# Fitting a minibinder to the HyCI endopeptidase

This site on the hydrogenase 3 maturation endopeptidase HyCI, from Candidatus Thermoplasmatota, poses a problem of mixed chemistry. A hydrophobic helical patch lies beside loop backbone and charges of both signs, so a binder must cover the patch without stranding the polar groups. All structures and effects on binding here are a prediction model's plausible guesses, not measurements.

Target sequence: MRVVVGIGSPLRGDDYVGPYVAKRVRFSKGIDAGTAPEIVIPVVRRMRPEEIVFVDAALMGLSPGEIRILEPHELVPGMVTTHSIPMGMLLEMLDDLASAVTVIGVQPKTFEGYMRLSPPVREAARRLIEMLDSGDYRSIPRLRAGPPI

Starting minibinder, 94 residues: SVEIKPFTAGQMQKLLDLAMSGNETAYQFAKQAVTLYKEAKRLSKEAPKKRDRVAELRNRVLEIIDAANLENVEEKKAELDDIEKELAEIKAAN

The predicted pose of the binder on its target:
């Protein structure tokens, strides 16, 4: 079983992308965590999932709506996910399930709006839902630091 | 001046118990309560003209947590929904 956990605030525009995706996946168990993954993780552990996919807005220095898989070592102190929940804390709460985790970041355009996504982020969410429903999300590129050549 | 109340370990444990109860509304309530508390805390720094009102709403979230149980959680979630809308209006006006 795959669980998709969306992290984000309904009060901060594109920060809502995680919950937006989680509410709309069809072949995964979608969970809207709000900004409270500490409430959600114990419930997720009881489900005994084979895969856990976190979806969150992330300031990655990319164009709005870009989607990347974030590896734990790529979550450096200067890169701001829109929630200051350290990946280390989430992995500690998951304990023996931590190796089943994938983190997907979506580049936001704006933090204005109540439960509303900007057009590029809404389109990114639609495509991400399709990838999660087809099982082909592992083809999403990893985030890579470095200038273009 | 509005007194700032702490979010206690006992309140967090109560929310965890509600989330694990098997009651879907209690689970949604617990997630929303923590989310709104964190958003009100952040907004108090961003909206100085509304600082006292945001502090009142932050404290009301804690009072709602204290009053909630499995028998009244639908009513208490509706109170959080109202707080969420007011926080959204304060943020939009800022």
């Amino acid at each position: 079983m795959r669980v998709v956990v969306g992290i984000g605030s309904p009060l901060r525009g594109d920060d809502y992308v995680g919950p937006y995706v989680a509410k709309r996946v069809r072949f995964s168990k979608g969970i809207d965590a709000g900004t409270a993954p500490e409430i959600v993780i114990p419930v997720v552990r009881r489900m005994r999932p084979e895969e856990i996919v976190f979806v969150d807005a992330a300031l990655m220095g990319l164009s709005p709506g870009e989607i990347r898989i974030l590896e734990p070592h790529e979550l450096v102190p200067g890169m701001v996910t829109t929630h200051s929940i350290p990946m280390g804390m989430l992995l500690e709460m998951l304990d023996d399930l931590a190796s089943a985790v994938t983190v997907i970041g979506v580049q936001p355009k704006t933090f204005e709006g109540y439960m509303r996504l900007s057009p590029p982020v809404r389109e990114a969410a639609r495509r991400l839902i399709e990838m999660l429903d087809s099982g082909d999300y592992r083809s999403i590129p990893r985030l890579r630091a470095g200038p273009p050549i | 001046s509005v007194e700032i109340k702490p979010f206690t370990a006992g309140q967090m444990q109560k929310l965890l118990d509600l989330a694990m109860s098997g009651n879907e509304t209690a689970y949604q309530f617990a997630k929303q309560a923590v989310t709104l508390y964190k958003e009100a805390k952040r907004l108090s720094k961003e909206a100085p003209k509304k600082r006292d009102r945001v502090a009142e709403l932050r404290n009301r979230v804690l009072e709602i947590i204290d009053a909630a149980n499995l028998e009244n959680v639908e009513e208490k979630k509706a109170e959080l929904d109202d707080i969420e809308k007011e926080l959204a209006e304060i943020k939009a006006a800022n």

Binder helix 1 lies against target Ile39, Pro42 and Val43. Helix 2 runs from that patch past target Thr35 to target Arg12, and helix 4 meets target Leu11 and Tyr114. Each step edits the running best, and residues belong to the binder unless marked as the target's.

## Step 1: lysine in place of Ala19, valine in place of Leu87

The pair underperforms the starting design in silico by a wide margin. Ala19 grazes target Ile39 and Val43, while Leu87 rests on target Leu11. The variant cannot be placed reliably, perhaps because it brings charge to a hydrophobic patch while shortening a packing side chain.

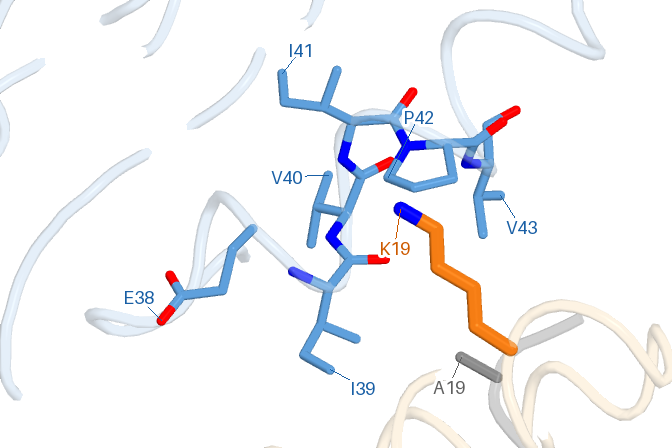
Lysine (orange) in place of Ala19 (gray), overlaid on the earlier pose, with target Ile39 and Val43 (blue). Only one of the repeated predictions is pictured each time, with dashes for its possible hydrogen bonds; the text follows the consensus of the predictions, so the two can differ.

## Step 2: tryptophan in place of Met20, asparagine in place of Glu39, aspartate in place of Arg42, methionine in place of Lys91

In silico, this set greatly underperforms, leaving its new contacts uncertain. Met20 covers target Pro42, Val43 and Arg46, Glu39 hydrogen-bonds to target Ser9, and Lys91 pairs with target Glu112. Disturbing these may outweigh any relief from removing Arg42's positive charge beside target Arg12.

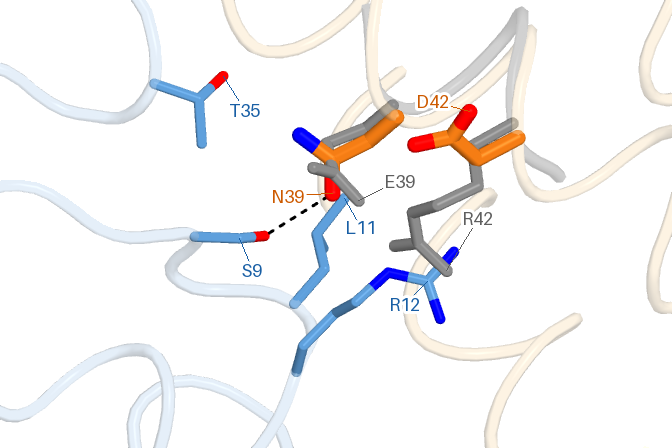
Asparagine in place of Glu39 and aspartate in place of Arg42, with target Ser9 and Arg12.

## Step 3: alanine in place of Leu16, leucine in place of Lys38

The starting design far outperforms this variant in silico, and no dependable arrangement emerges. Alanine probably cannot reach target Ile39 as Leu16 does. Leucine can reproduce neither Lys38's salt bridge to target Glu38 nor its hydrogen bond to the backbone of target Thr35.

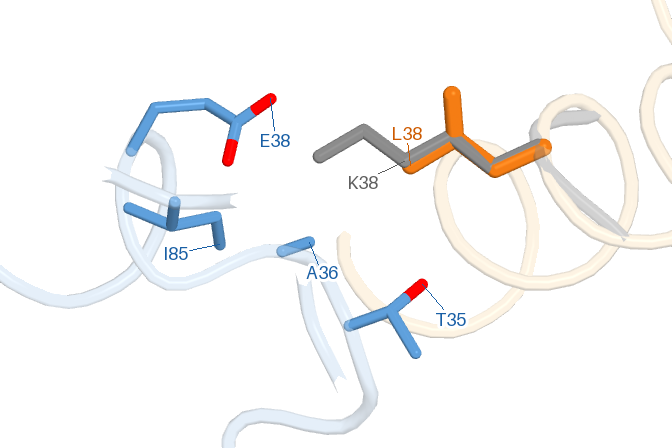
Leucine in place of Lys38, overlaid on the earlier pose, with target Thr35 and Glu38.

## Step 4: tyrosine in place of Met12, lysine in place of Arg42

This pair outperforms the starting design in silico and becomes the running best. On helix 1, Met12 only brushes target Glu38 and Ile39, whereas tyrosine's broad ring settles against both. Lys42, like arginine, leaves a positive charge near target Arg12.

Nearby, Tyr27 takes over from Lys31 in hydrogen-bonding to the backbone of target Asp32. Lys31 leaves target Ile39 and Val40 and forms a salt bridge with that aspartate. The ring's fuller packing plausibly helps, but neither edit is tested alone.

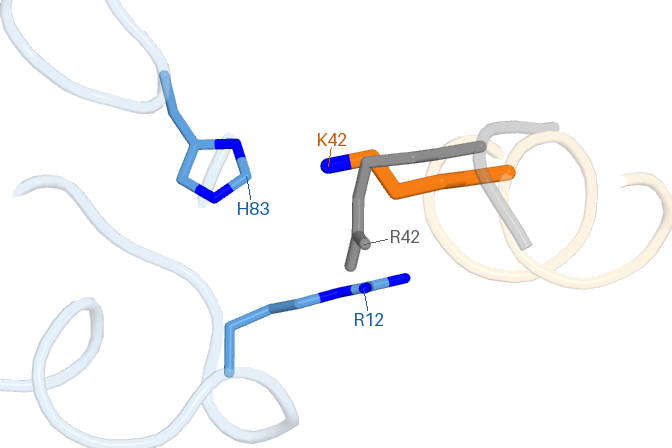
Lysine in place of Arg42, with target Arg12 and His83.

## Step 5: phenylalanine in place of Ala19, glutamine in place of Met20, aspartate in place of Ser21, phenylalanine in place of Glu46

These edits sharply underperform the new running best in silico, with no trustworthy placement. Ser21 has no steady partner to lose, but Glu46 gives up a salt bridge to target Arg12. Polar glutamine may also suit target Pro42 and Val43 less than methionine does.

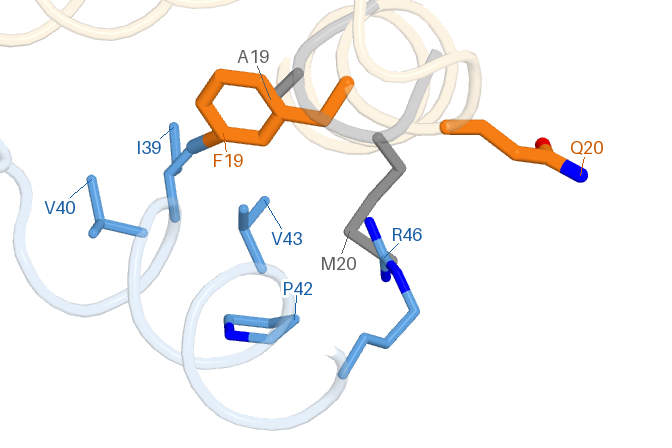
Glutamine in place of Met20 and phenylalanine in place of Ala19, with target Pro42 and Val43.

## Step 6: isoleucine in place of Leu15, glutamine in place of Lys38

The variant underperforms heavily in silico, and its position is unresolved. Leu15 only skims target Ile39, while Lys38 pairs with target Glu38. Glutamine can donate hydrogen bonds but lacks the charge; isoleucine's branching near the backbone could also unsettle helix 1.

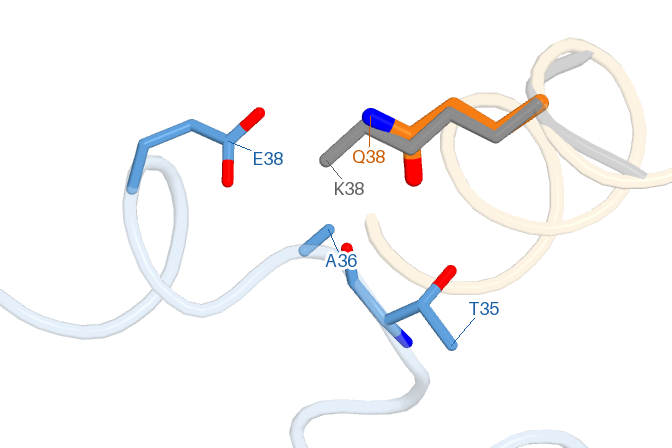
Glutamine in place of Lys38, overlaid on the earlier pose, with target Thr35 and Glu38.

## Step 7: tyrosine in place of Ser21, isoleucine in place of Thr35

Together these underperform by a large margin in silico. Tyr21 gains only a glancing contact with target Arg46. Ile35 lies against target Pro10 and Gly34 but forfeits threonine's hydrogen bond to the backbone of target Thr35. Tyr27 also cedes its backbone bond with target Asp32 to Lys31. Added packing seems a poor exchange for the earlier polar arrangement.

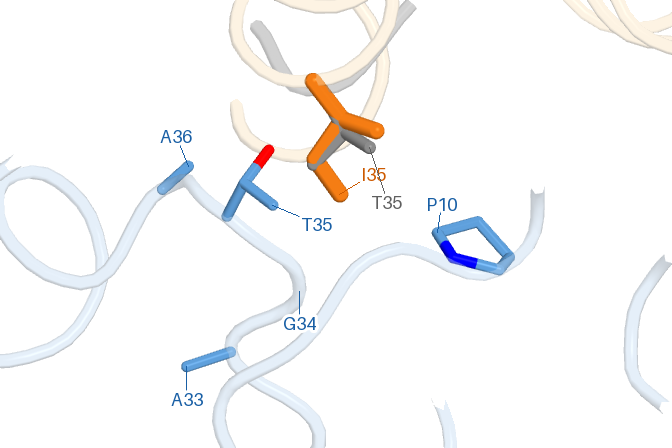
Isoleucine in place of Thr35, with target Pro10, Gly34 and Thr35.

## Step 8: tyrosine in place of Leu15, phenylalanine in place of Tyr27, aspartate in place of Glu84, histidine in place of Ala88

The running best far outperforms this set in silico. Phenylalanine lacks the hydroxyl that Tyr27 offers the backbone of target Asp32. On helix 4, a shorter acid and a bulkier neighbor may spoil the fit of Glu84 and Ala88 against target Tyr114, though the new geometry is uncertain.

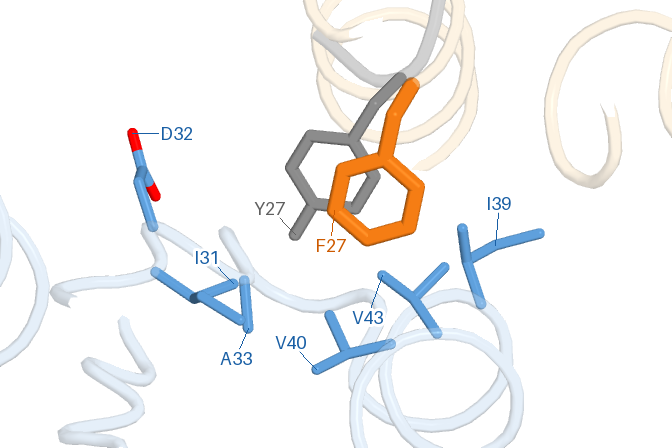
Phenylalanine in place of Tyr27, overlaid on the earlier pose, with target Asp32 and Val40.

## Step 9: histidine in place of Tyr12, lysine in place of Leu15, phenylalanine in place of Tyr27, alanine in place of Glu39

This combination severely underperforms in silico and finds no convincing fit. Alanine cannot keep Glu39's hydrogen bond to target Ser9 or its salt bridge to target Arg12. The helix 1 edits also put more polar groups near target Ile39, which may be costly.

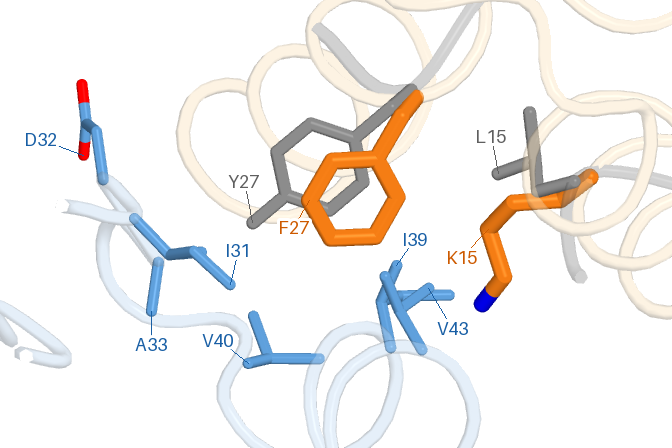
Phenylalanine in place of Tyr27 and lysine in place of Leu15, overlaid on the earlier pose, with target Asp32 and Ile39.

## Step 10: phenylalanine in place of Leu15, tyrosine in place of Ala19, glutamate in place of Lys38, isoleucine in place of Leu87

In silico the result greatly underperforms, with no clear docking. Leu15, Ala19 and Leu87 touch the target only lightly. Reversing Lys38's charge would be expected to repel target Glu38, and the new rings may crowd target Ile39.

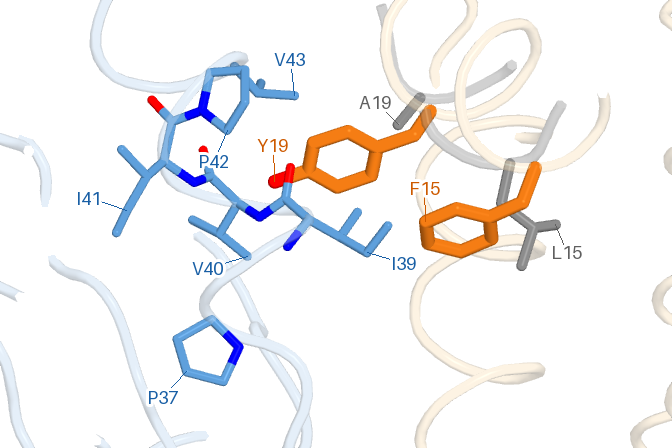
Tyrosine in place of Ala19 and phenylalanine in place of Leu15, overlaid on the earlier pose, with target Ile39 and Val43.

## Step 11: phenylalanine in place of Tyr12 and Val34, glutamine in place of Lys38, arginine in place of Lys42

These changes underperform steeply in silico, and their contacts cannot be assigned. Val34 fits against target Ala36 and Ile39, where a ring may be too large. Glutamine again removes the charge facing target Glu38.

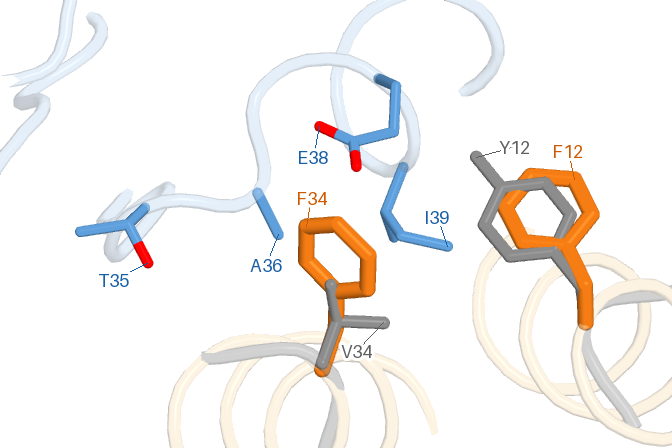
Phenylalanine in place of Tyr12 and Val34, overlaid on the earlier pose, with target Ala36, Glu38 and Ile39.

## Step 12: threonine in place of Ala19, tyrosine in place of Val34, phenylalanine in place of Thr35 and Glu84

By a wide margin, the variant underperforms in silico. The phenylalanines cannot supply Thr35's hydrogen bond to the target backbone or Glu84's to target Tyr114. Adjacent rings might also push helix 2 away, but no reliable structure confirms this.

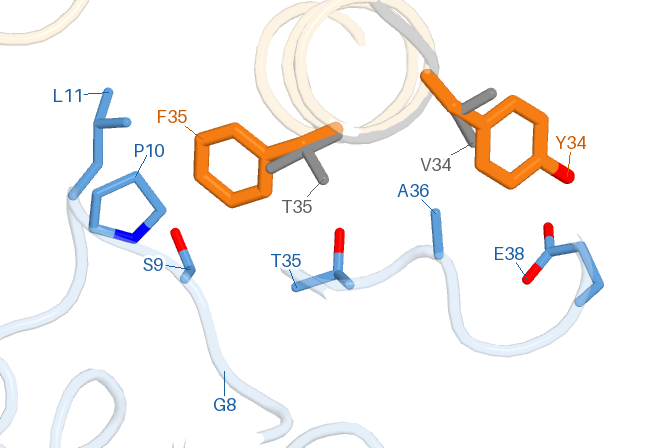
Tyrosine in place of Val34 and phenylalanine in place of Thr35, overlaid on the earlier pose, with target Pro10, Thr35 and Ala36.

## Step 13: tyrosine in place of Ala30, leucine in place of Lys31, tryptophan in place of Glu39 and Leu87

The set underperforms drastically in silico, without a settled orientation. Lys31 and Glu39 surrender salt bridges to target Asp32 and Arg12, respectively. Ala30 and Leu87 hardly reach the target, but light contact need not mean room for large rings.

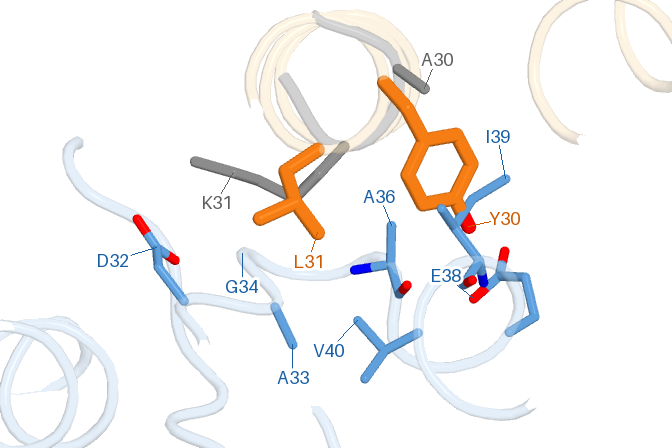
Leucine in place of Lys31 and tyrosine in place of Ala30, overlaid on the earlier pose, with target Asp32 and Ile39.

## Step 14: tyrosine in place of Val34, tryptophan in place of Glu46

The running best greatly outperforms this pair in silico. The new interface is uncertain; crowding at target Ala36 and Ile39 and the loss of Glu46's salt bridge to target Arg12 are both plausible causes.

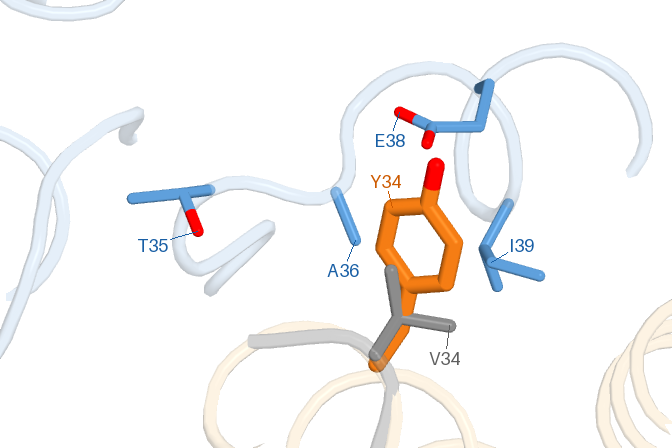
Tyrosine in place of Val34, overlaid on the earlier pose, with target Ala36 and Ile39.

## Step 15: glycine in place of Ala19, aspartate in place of Val34 and Ala88, leucine in place of Glu84

This variant underperforms heavily in silico and yields no credible complex. Aspartate is compact, but burying its charge against target Ala36 and Ile39 would probably be costly. Glycine may loosen helix 1, and leucine removes the hydrogen bond to target Tyr114.

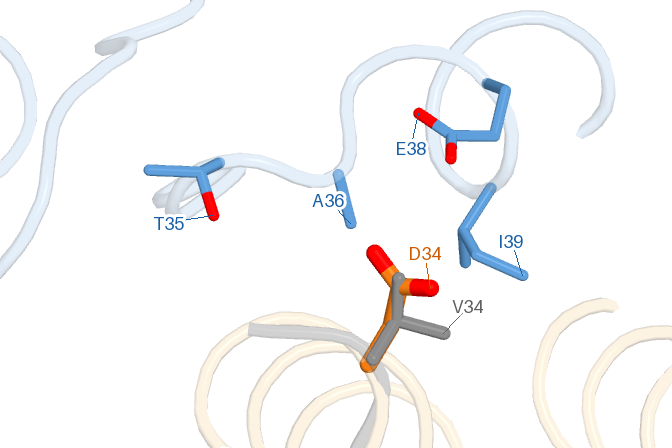
Aspartate in place of Val34, overlaid on the earlier pose, with target Ala36 and Ile39.

## Step 16: leucine in place of Tyr27 and Lys85, valine in place of Lys31, arginine in place of Lys38

In silico, these edits outperform the running best, and all are carried forward. Positions 27 and 31 give up their polar links to target Asp32: Leu27 keeps contact with target Val43, and Val31 nestles against target Ala33 and Ile39. Arg38 preserves lysine's bonds to target Glu38 and the backbone of target Thr35. Leu85 leans on target Tyr114, which lysine scarcely reaches.

Elsewhere, Tyr12 gains a hydrogen bond to target Glu38 and Glu24 a salt bridge to target Lys29, while Lys91 loses its backbone bond to target Phe111. Better hydrophobic matching with the charge at 38 retained may explain the gain, though no edit is isolated.

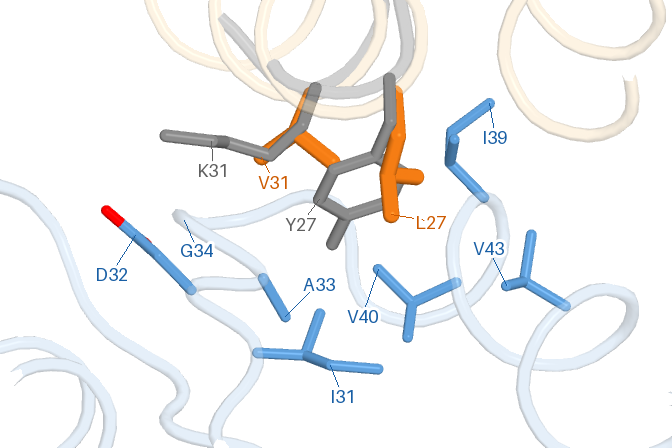
Valine in place of Lys31 and leucine in place of Tyr27, with target Ala33, Ile39 and Val43.

## Step 17: histidine in place of Glu39, lysine in place of Leu87

The pair underperforms in silico and is set aside. Both new side chains contact target Leu11, but histidine loses glutamate's bonds to target Ser9 and Arg12. Glu46's salt bridge to that arginine also disappears, suggesting that packing cannot replace this loop's acidic partners.

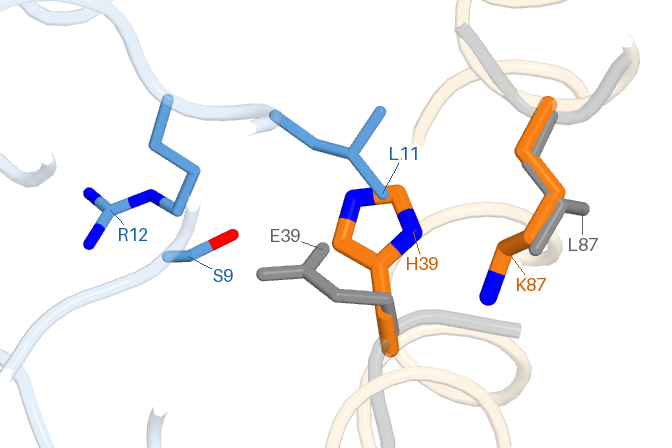
Histidine in place of Glu39 and lysine in place of Leu87, with target Ser9, Leu11 and Arg12.

## What this target wants

The best design comes from step 16 and far outperforms the start in silico, with a confidently predicted interface. It carries Tyr12, Leu27, Val31, Arg38, Lys42 and Leu85.

Final sequence: SVEIKPFTAGQYQKLLDLAMSGNETALQFAVQAVTLYREAKKLSKEAPKKRDRVAELRNRVLEIIDAANLENVEEKKAELDDIELELAEIKAAN

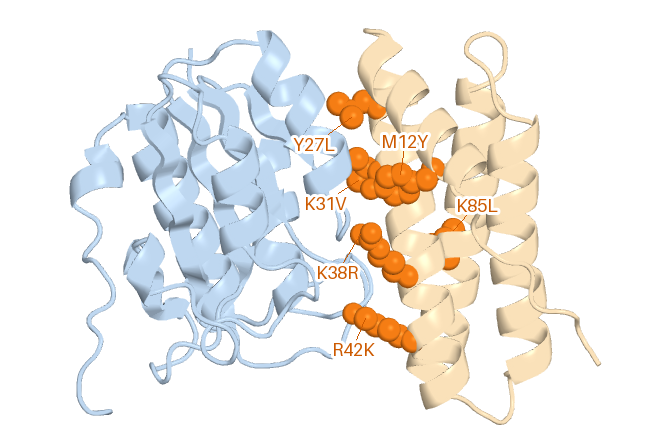
The final complex, with the target pale blue, the binder pale orange and side chains changed from the start as orange spheres.

The predictions favor hydrophobic cover for the patch around target Ile39 and Val43: a tyrosine ring at 12, with Leu16, Met20, Leu27 and compact valines at 31 and 34. Target Tyr114 takes packing from Leu85 and Ala88, plus a hydrogen bond from Glu84.

Around these, they favor matched polar partners: a positive residue at 38 for target Glu38, a hydroxyl at 35 for the target backbone, and acids at 39 and 46 for target Arg12. Glu24 and Lys91 add salt bridges to target Lys29 and Glu112.

They disfavor designs that remove the polar partners at 35, 38, 39 or 46, put rings or charge at 34, or replace Leu15 or Ala19. Because every step combines edits, each of these preferences remains an inference.